A tyrosine on a strand of the target, a sporulation protein from Eubacteriales, anchors this site: the heavy chain of an antibody Fv both packs against it and hydrogen-bonds to it. The light chain meets the tyrosine next door and a nearby acidic patch.

Target sequence: MRGQKNDDVTRTDSAGVFADALGGETLLTLIGTRAVHIENYRSILVYTDSEIRIQCRHYILSVSGKKLKICYYDKDEMKISGRLEVIRFE

Starting Fv: VH: QVQLVQSGAEVKKPGSSVKVSCKASGYTFTSHDISWVRQAPGQGLEYLGIILPFDGAANYNEKFKGRVTITADKSTSTAYMELSSLRSEDTAVYYCARGAGGYSSVDGFGDVWGQGTMVTVSS VL: DVVMTQSPLSLPVTLGQPASISCRSSQSLQLPSGKTLLYWFQQRPGQSPRRLIYKASNLDSGVPDRFSGSGSGTDFTLKISRVEAEDVGVYYCMQDVESPYTFGQGTKLEIK

The predicted pose of the binder on its target:
């Protein structure tokens, strides 16, 4: 499933990333090492239980680990869960 | 119009397998995921798993891991759910349901459902 | 697994009167984006489920406006402002914030 960008409400604090200030950048929110929430992606490139690769505007996001799955996704966002080990920007 | 049309009712013996089909029409098949949900007689709804038809990636409820296989055939716009090693408690109506999509006008799970397929498992 | 608990499980209602169904989740259904992944389905006797409400409060197309959804976090409510005979059936809440997706037990609405 491929998603498209959306104008969702974002948190504004010193630790967060402001979607409005990013000019269309992908927003990642880590929930410990068990999940990552991804906003503003273009498409899913690879989906296996050890690696999920996501096309973003200017790079490919690679999430590596074990028992990875996409719990939820729509045109704007997704949530990947599992044992997250490496997040790489390519 | 968007439709999900499922295969007909089946009667199966314990230990066998069943494969239920779900043919999609009225939209681009690869633009939305397909989920499978079942309902035992007089009971509530139970999620089995989901498939993303564009690459065939599937995700399953751990309760059914090892027994359920969900696949999709893009050339026929058809999703399939196969449940193996059937037991009497697998007697249920099995539904397919459409989910989120990149170009969907409606977000989230379950905007369109199939008519259901009764699977009866008896000795 | 996220546990979804509905109350009541049986709801007899007089025609024309309001009805309210509660759903509680064992954890927050809110994503970091602010979206709340809570859905309401109606299943009329002998039919497939039909989605009424998506993402907590959004009314699906073709659903009468006497239906409304509200709530946040872990507590959610489906309301029917004036119950009609066609509203008989079982109502389910559901979440897709975590896999596996899970449903409440169902609330059977009946006309008394």
């Amino acid at each position: 499933m491929r998603g498209q960008k959306n104008d969702d409400v974002t948190r504004t604090d010193s630790a967060g990333v402001f979607a409005d200030a990013l000019g269309g950048e992908t927003l990642l929110t880590l929930i410990g090492t068990r999940a990552v929430h991804i906003e503003n992606y273009r498409s899913i490139l690879v989906y296996t239980d050890s690696e999920i690769r996501i096309q973003c505007r200017h790079y490919i996001l690679s999430v590596s680990g074990k028992k990875l799955k996409i719990c939820y996704y729509d045109k704007d966002e997704m949530k990947i869960s599992g044992r997250l080990e490496v997040i790489r920007f390519e | 119009q968007v439709q999900l049309v499922q295969s007909g009712a089946e009667v199966k013996k314990p230990g066998s397998s069943v494969k239920v089909s779900c043919k999609a029409s009225g939209y681009t098949f690869t633009s939305h995921d397909i989920s499978w949900v079942r309902q035992a007689p007089g009971q509530g709804l139970e999620y089995l798993g989901i498939i993303l038809p564009f690459d065939g990636a599937a995700n399953y409820n751990e309760k059914f891991k090892g027994r359920v296989t969900i696949t999709a055939d893009k050339s026929t716009s058809t999703a399939y759910m196969e449940l193996s090693s059937l037991r009497s408690e697998d007697t249920a109506v099995y539904y397919c349901a459409r989910g989120a999509g990149g170009y969907s006008s409606v977000d989230g799970f379950g905007d369109v459902w199939g008519q259901g397929t009764m699977v009866t498992v008896s000795s | 697994d996220v546990v979804m608990t509905q109350s009541p499980l049986s709801l007899p209602v007089t025609l024309g009167q309001p009805a309210s169904i509660s759903c509680r989740s064992s954890q927050s259904l809110q994503l970091p984006s602010g979206k709340t992944l809570l859905y309401w389905f109606q299943q009329r006797p002998g039919q497939s489920p039909r989605r009424l409400i998506y993402k907590a409060s959004n009314l699906d197309s073709g659903v009468p406006d006497r239906f409304s959804g509200s709530g946040s976090g872990t507590d959610f409510t489906l309301k029917i402002s004036r119950v009609e005979a066609e509203d008989v059936g079982v109502y389910y809440c559901m979440q897709d914030v975590e896999s596996p997706y899970t449903f409440g037990q169902g609330t059977k609405l009946e006309i008394k």

All structures and binding changes here are computed predictions, not observations. Binder residues are marked heavy or light and numbered sequentially along each chain; all others belong to the target. Each design is compared with the parent sequence, the best one up to that point.

## Light position 31

Q: Is light Leu31→Thr deleterious to binding of the target?

A: Yes, it is predicted to be deleterious. In CDR-L1, light Leu31 rests against target Tyr72. Threonine is shorter and more polar, so it may cover that ring less well, although the variant has no reliable modelled pose to confirm this. Leucine stays.

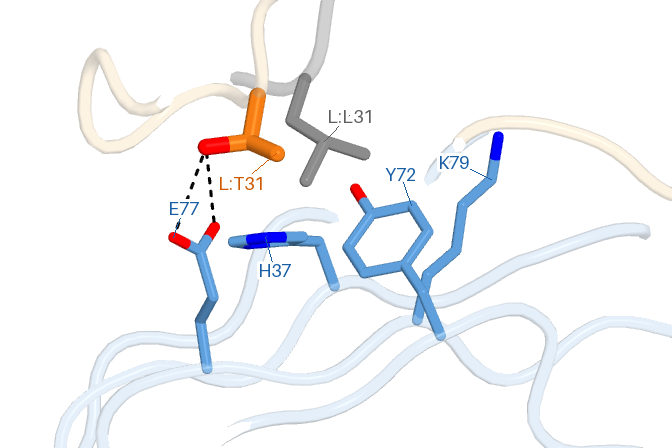
Light Leu31→Thr, with the old side chain gray, the new one orange, and target His37, Tyr72, Glu77 and Lys79 blue. In every panel, a dashed line is a polar contact in that particular model; only those that persist from model to model count as bonds in the text.

## Light positions 97 and 101

Q: What happens to binding when the binder carries light Val97→Lys and light Tyr101→His?

A: Predicted binding deteriorates sharply. In CDR-L3, the backbone of light Val97 hydrogen-bonds to target Lys79, and light Tyr101 bonds to the backbone of target Cys71. The variant cannot be placed with confidence. A new lysine might repel Lys79, and histidine might fall short of Cys71, but neither mutation can be blamed separately. Both are dropped.

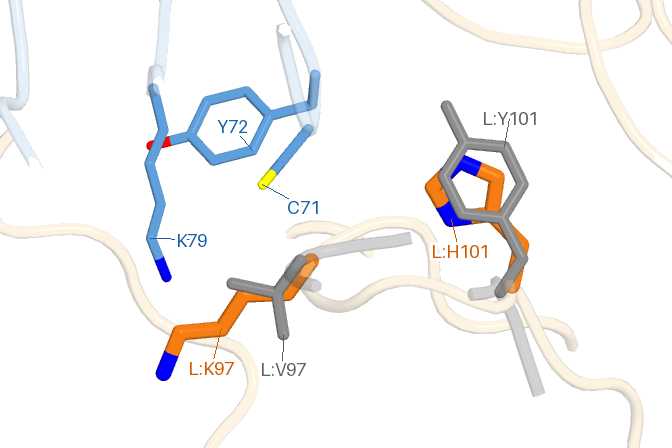
Light Val97→Lys and Tyr101→His beside target Cys71, Tyr72 and Lys79.

## Heavy position 102

Q: Does heavy Gly102→Pro bring about stronger binding than that of the parent sequence?

A: Yes, stronger binding is predicted. This CDR-H3 glycine only grazes target Gly3 and Lys75, whereas proline packs against Tyr41, Ile44 and Tyr73. Its ring adds nonpolar surface and restricts the backbone, and either could help. Heavy Leu52 loses contact with target Tyr47, and heavy Tyr103 with Gln4, apparently at an acceptable cost. Proline joins the parent sequence.

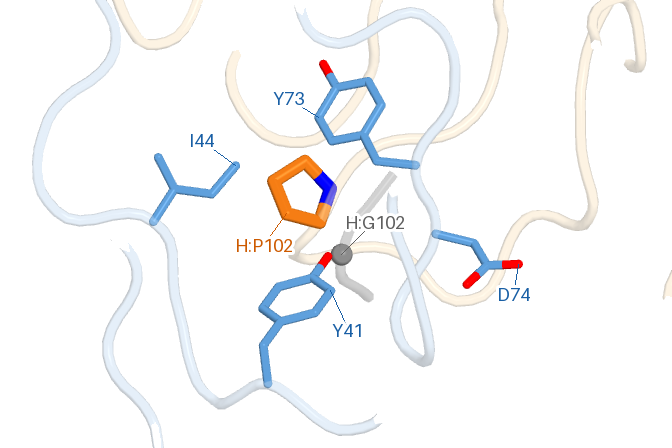
Heavy Gly102→Pro near target Tyr41, Ile44 and Tyr73, with the old binder laid onto the new pose.

## Heavy position 107

Q: Is heavy Asp107→Val deleterious to binding?

A: No, it is predicted to be neutral. Neither residue makes a lasting target contact from this CDR-H3 position, which may be why removing a charge matters so little. The parent sequence keeps aspartate.

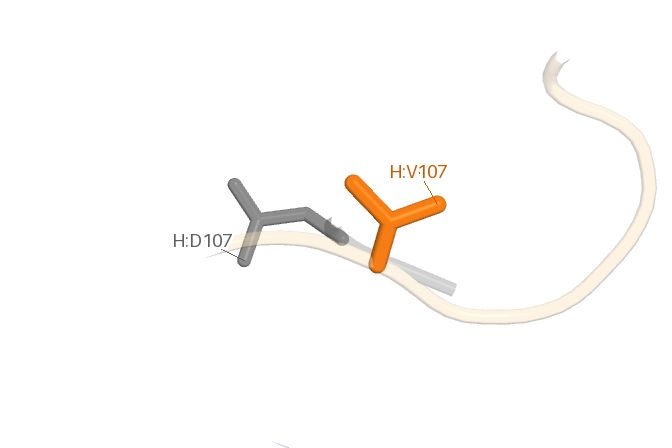
Heavy Asp107→Val, with the old binder laid onto the new pose and no target residue close enough to draw.

## Heavy position 55

Q: What happens to binding when the binder carries heavy Asp55→Leu?

A: Binding is expected to improve. The CDR-H2 aspartate hardly reaches target Tyr47. Leucine settles against Ile44, and heavy Leu52 regains its contact with Tyr47. This hydrophobic patch probably suits leucine better than a carboxylate, which is costly to remove from water. Leucine is carried forward.

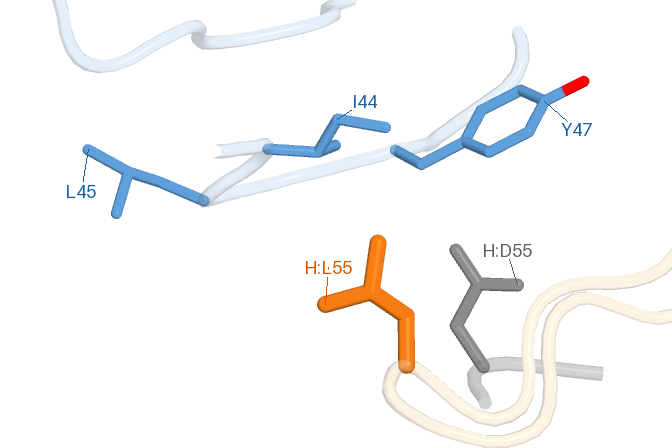
Heavy Asp55→Leu beside target Ile44, Leu45 and Tyr47.

## Light position 31 again

Q: Does light Leu31→Trp give stronger binding than the parent sequence?

A: No, modelled binding weakens. Leucine now touches target His37 and Tyr72. Tryptophan keeps both, reaches Lys79 and hydrogen-bonds to His37 and Glu77. Its neighbours lose out, however: light Pro32 leaves target Thr29, light Val97 loses its backbone bond to Lys79, and heavy Ala100 leaves Asp74. The bulky ring seems to gain contacts at the expense of the surrounding fit, and leucine stays.

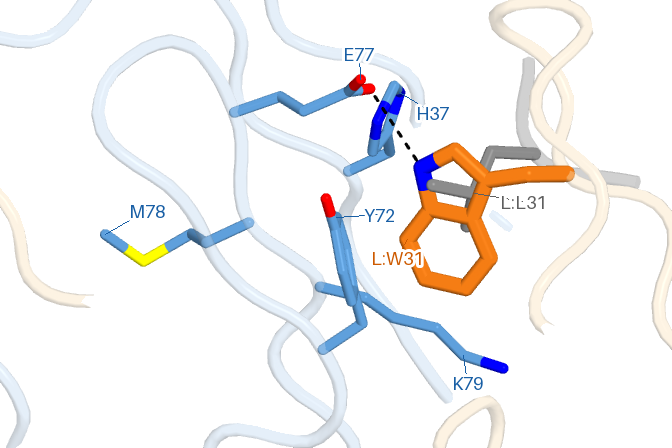
Light Leu31→Trp among target His37, Tyr72, Glu77 and Lys79.

## Heavy positions 100 and 101

Q: Are heavy Ala100→Ser and heavy Gly101→Ser together deleterious to binding?

A: No; the pair is predicted to be advantageous. Heavy Ala100 lies against target Asp74, while serine packs against Tyr73 and forms hydrogen bonds with it involving each residue's backbone. Heavy position 101 only skims Tyr73, Asp74 and Lys75, before and after.

Further along CDR-H3, heavy Ser104 gains a backbone-to-backbone bond with target Lys75, and heavy Ser105 touches Lys75 and bonds to Asp76. The loop appears to fit this polar edge more closely, though neither mutation is tested alone. Both enter the parent sequence.

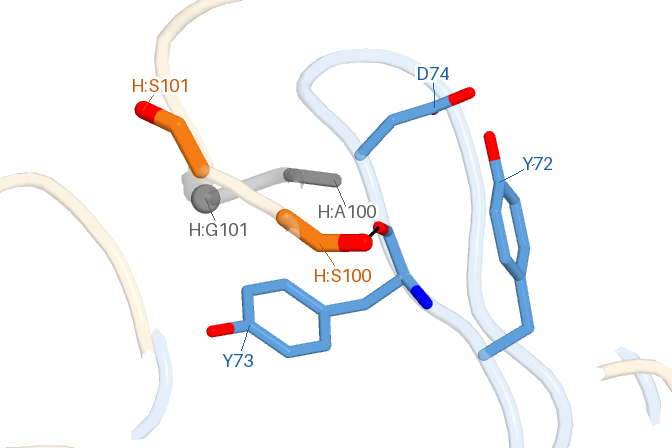
Heavy Ala100→Ser and Gly101→Ser beside target Tyr72, Tyr73 and Asp74.

## Heavy position 100 and light position 33

Q: What happens to binding with heavy Ser100→Tyr and light Ser33→Phe?

A: Computed binding deteriorates greatly. Heavy Tyr100 lies against target Tyr72 and Tyr73 but lacks serine's hydrogen bonds. Light Phe33, in CDR-L1, trades a hydrogen bond to target Glu77 for packing with Leu27, His37 and Glu39. Light Tyr101 gains packing with Cys71, but heavy Asp33 stops packing against Tyr73 and heavy Ser104 loses its Lys75 bond. Aromatic bulk seems a poor substitute for small polar groups at one or both positions. Both serines stay.

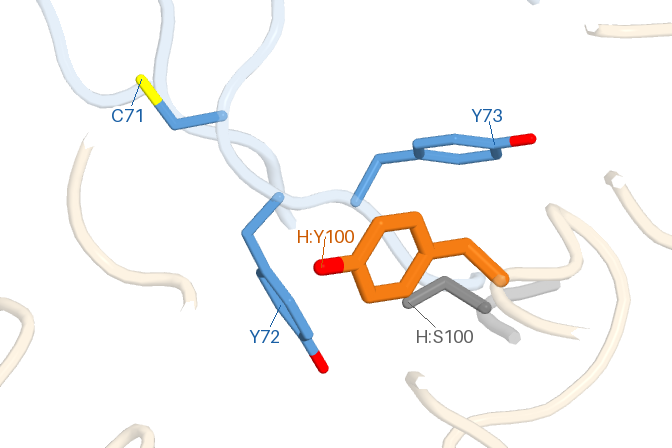
Heavy Ser100→Tyr beside target Cys71, Tyr72 and Tyr73.

## Light position 33

Q: Does light Ser33→Tyr bring about stronger binding than that of the parent sequence?

A: No, binding is predicted to weaken. The hydrogen bond to target Glu77 disappears, and tyrosine merely brushes Thr29 and Glu39. Heavy Ser104 also loses its bond to Lys75. Tyrosine still has a hydroxyl, but probably holds it too far out to do serine's job. Serine is retained.

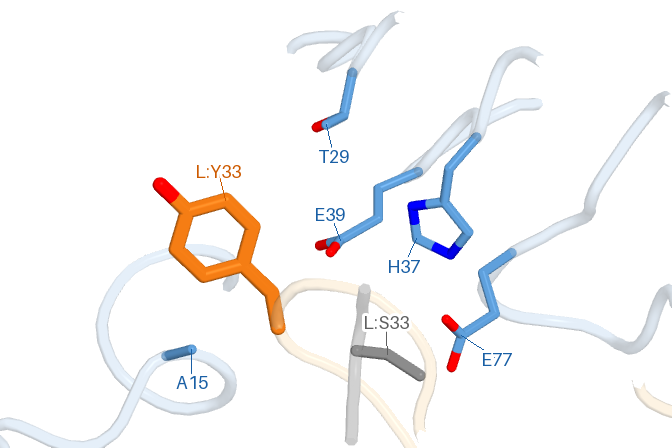
Light Ser33→Tyr near target Thr29, His37, Glu39 and Glu77.

## Light position 97

Q: Is light Val97→Asp deleterious to binding?

A: No, its modelled effect is neutral. Aspartate preserves the backbone hydrogen bond to target Lys79 and adds a salt bridge to it. The cost of stripping water from the charges may cancel their attraction. The parent sequence keeps valine.

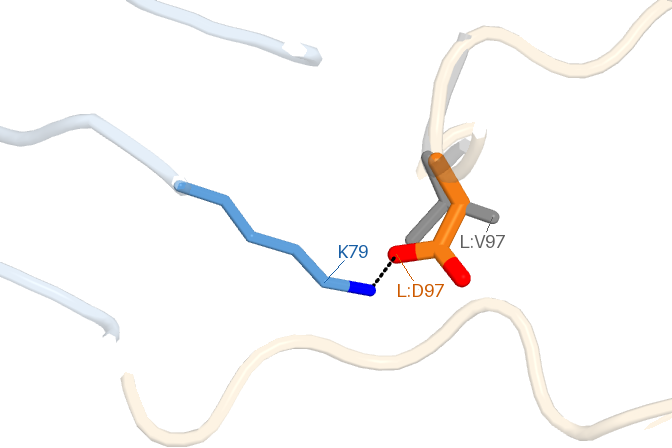
Light Val97→Asp beside target Lys79.

## Heavy position 102 and light position 99

Q: What happens to binding when the binder carries heavy Pro102→Ala and light Ser99→Ala?

A: Binding is expected to stay about level. Heavy Pro102 now packs against target Tyr73, and alanine touches both Tyr73 and Tyr41. In CDR-L3, light Ser99 grazes Lys69 and Cys71, while alanine rests on Lys69. Meanwhile, heavy Tyr60 loses a backbone bond to Lys69, and heavy Ser104 and Ser105 lose their Lys75 contacts. Gains and losses may balance, and neither mutation is kept.

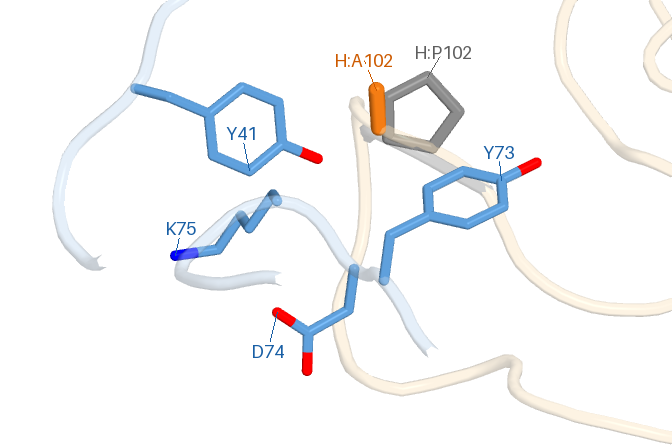
Heavy Pro102→Ala near target Tyr41, Tyr73, Asp74 and Lys75.

## Heavy position 55 again

Q: Does heavy Leu55→Thr strengthen binding relative to the parent sequence?

A: No, predicted binding weakens. Leucine sits against target Ile44, whereas threonine makes only glancing contact with Ile44 and Tyr47. Heavy Ser104 loses its Lys75 bond, and light Leu31 its contact with Lys79. Like aspartate, threonine is probably too short and polar for this patch. Leucine remains.

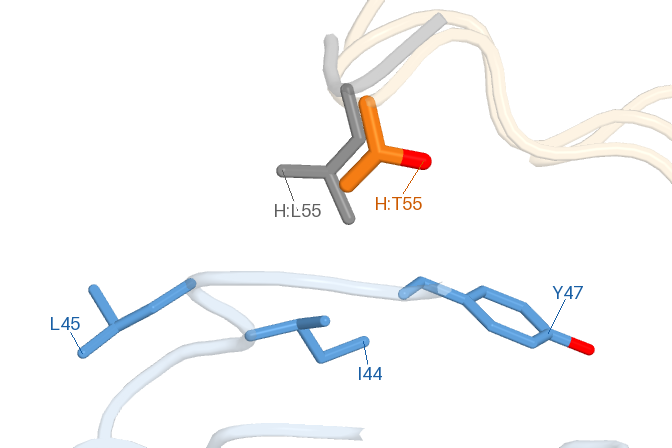
Heavy Leu55→Thr beside target Ile44, Leu45 and Tyr47.

## Light position 98

Q: Is light Glu98→Asp deleterious to binding?

A: No, it is computed to be neutral. The CDR-L3 glutamate forms a salt bridge with target Lys79, while the shorter aspartate scarcely reaches Cys71, Lys79 and Ser81. Together with light Val97→Asp, this suggests that salt bridges to Lys79 contribute little overall. Glutamate stays.

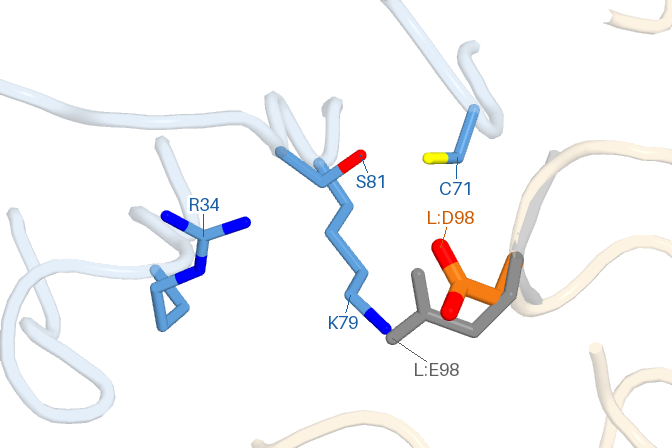
Light Glu98→Asp near target Cys71, Lys79 and Ser81.

## Heavy positions 100 and 104

Q: What happens to binding with heavy Ser100→Gly and heavy Ser104→Leu?

A: Modelled binding stays roughly level. Of serine's contacts with target Tyr73, glycine keeps only the bond from its own backbone. Leucine gives up the backbone bond to Lys75 and only brushes that residue. Heavy Ser105 and light Lys35 also lose their links to Asp76, and light Lys55 its salt bridge with Asp74. The contacts do not explain why these losses are tolerated. The parent sequence is unchanged.

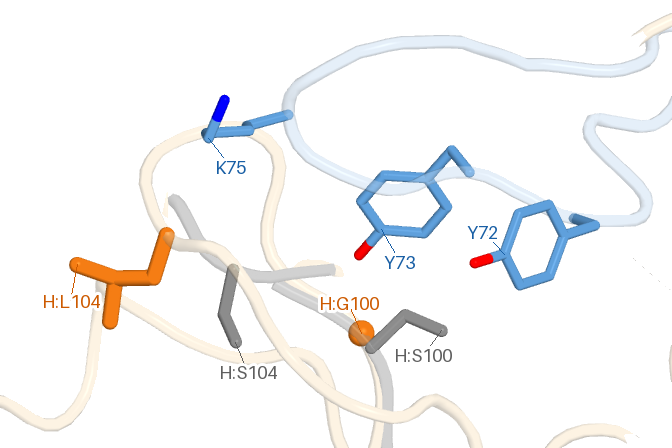
Heavy Ser100→Gly and Ser104→Leu near target Tyr72, Tyr73 and Lys75.

## Heavy positions 104 and 105

Q: Do heavy Ser104→Trp and heavy Ser105→His bring about stronger binding than that of the parent sequence?

A: No, weaker binding is expected. Tryptophan loses the backbone bond to target Lys75 and hardly touches it. Histidine still packs against Lys75 but lacks the bond to Asp76. Elsewhere, heavy Ser101 gains a backbone bond with Lys75, heavy Leu55 reaches Leu45, and heavy Pro102 reaches Tyr41. The larger rings may shift the loop unfavorably, though their effects cannot be separated. Neither is kept.

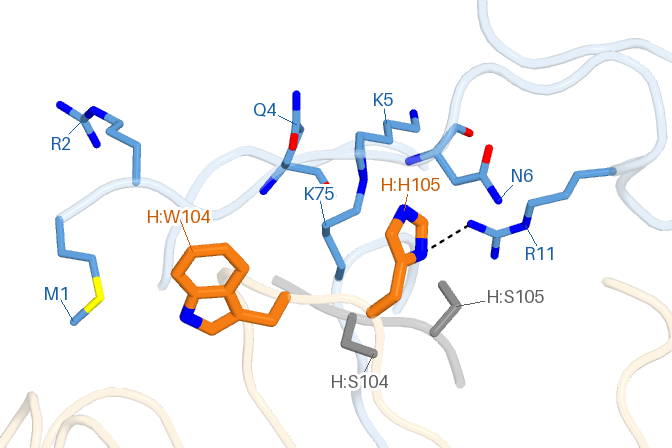
Heavy Ser104→Trp and Ser105→His near target Lys75 and N-terminal residues including Arg2 and Gln4, with the old binder laid onto the new pose.

## Light position 99

Q: Is light Ser99→Tyr deleterious to binding?

A: Yes, according to the prediction. Where serine only skims target Lys69 and Cys71, tyrosine packs against both and bonds to the backbone of Ile70. Yet heavy Asp33 loses its packing with Tyr73, heavy Tyr60 its bond to Lys69, and heavy Ser104 its bond to Lys75. Making room for the ring may displace the heavy chain. Serine stays.

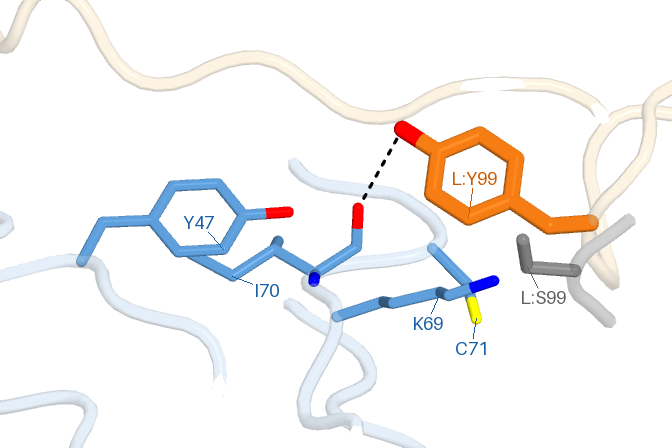
Light Ser99→Tyr beside target Tyr47, Lys69, Ile70 and Cys71.

## The best design

The top-ranked design carries heavy Asp55→Leu, Ala100→Ser, Gly101→Ser and Gly102→Pro, with the light chain unchanged. It is predicted to bind far better than the starting Fv, and its interface is modelled with confidence.

Final sequence: VH: QVQLVQSGAEVKKPGSSVKVSCKASGYTFTSHDISWVRQAPGQGLEYLGIILPFLGAANYNEKFKGRVTITADKSTSTAYMELSSLRSEDTAVYYCARGSSPYSSVDGFGDVWGQGTMVTVSS VL: DVVMTQSPLSLPVTLGQPASISCRSSQSLQLPSGKTLLYWFQQRPGQSPRRLIYKASNLDSGVPDRFSGSGSGTDFTLKISRVEAEDVGVYYCMQDVESPYTFGQGTKLEIK

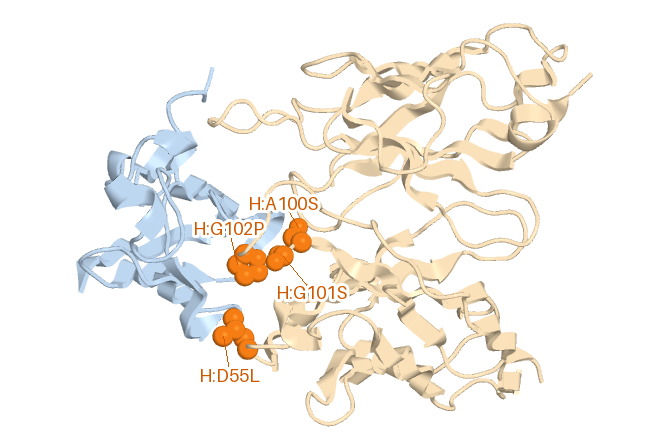
The whole final complex, with the target pale blue, the binder pale orange and the side chains that differ from the start as orange spheres.

## What this target wants

On the heavy chain, the predictions favor hydrophobic cover for target Ile44 and Tyr47, supplied by heavy Leu55, Leu52 and Ala57. Target Tyr73 is held by heavy Asp33 and a CDR-H3 with compact side chains. Proline beats glycine at heavy position 102, and paired serines do well at 100 and 101. Alanine at 102 and glycine at 100 are each tolerated within a double mutation.

On the light chain, they favor Leu31 against target Tyr72 and the short hydroxyl side chain of Ser33 beside target Glu77. Light Lys35 and Lys55 complement the acidic patch of Asp74, Asp76 and Glu77, although neither lysine is varied. Light Val97 and Tyr101 supply hydrogen bonds to target Lys79 and Cys71, while adding or removing a salt bridge to Lys79 changes little.

The predictions disfavor short polar residues at heavy 55 and light 31, and large aromatics at light 31, 33 and 99. Pairs that put rings at heavy 100 and light 33, or at heavy 104 and 105, also fare poorly, as does light Lys97 with light His101. Added contacts often come with losses nearby, so judge each side chain by the fit of the whole interface.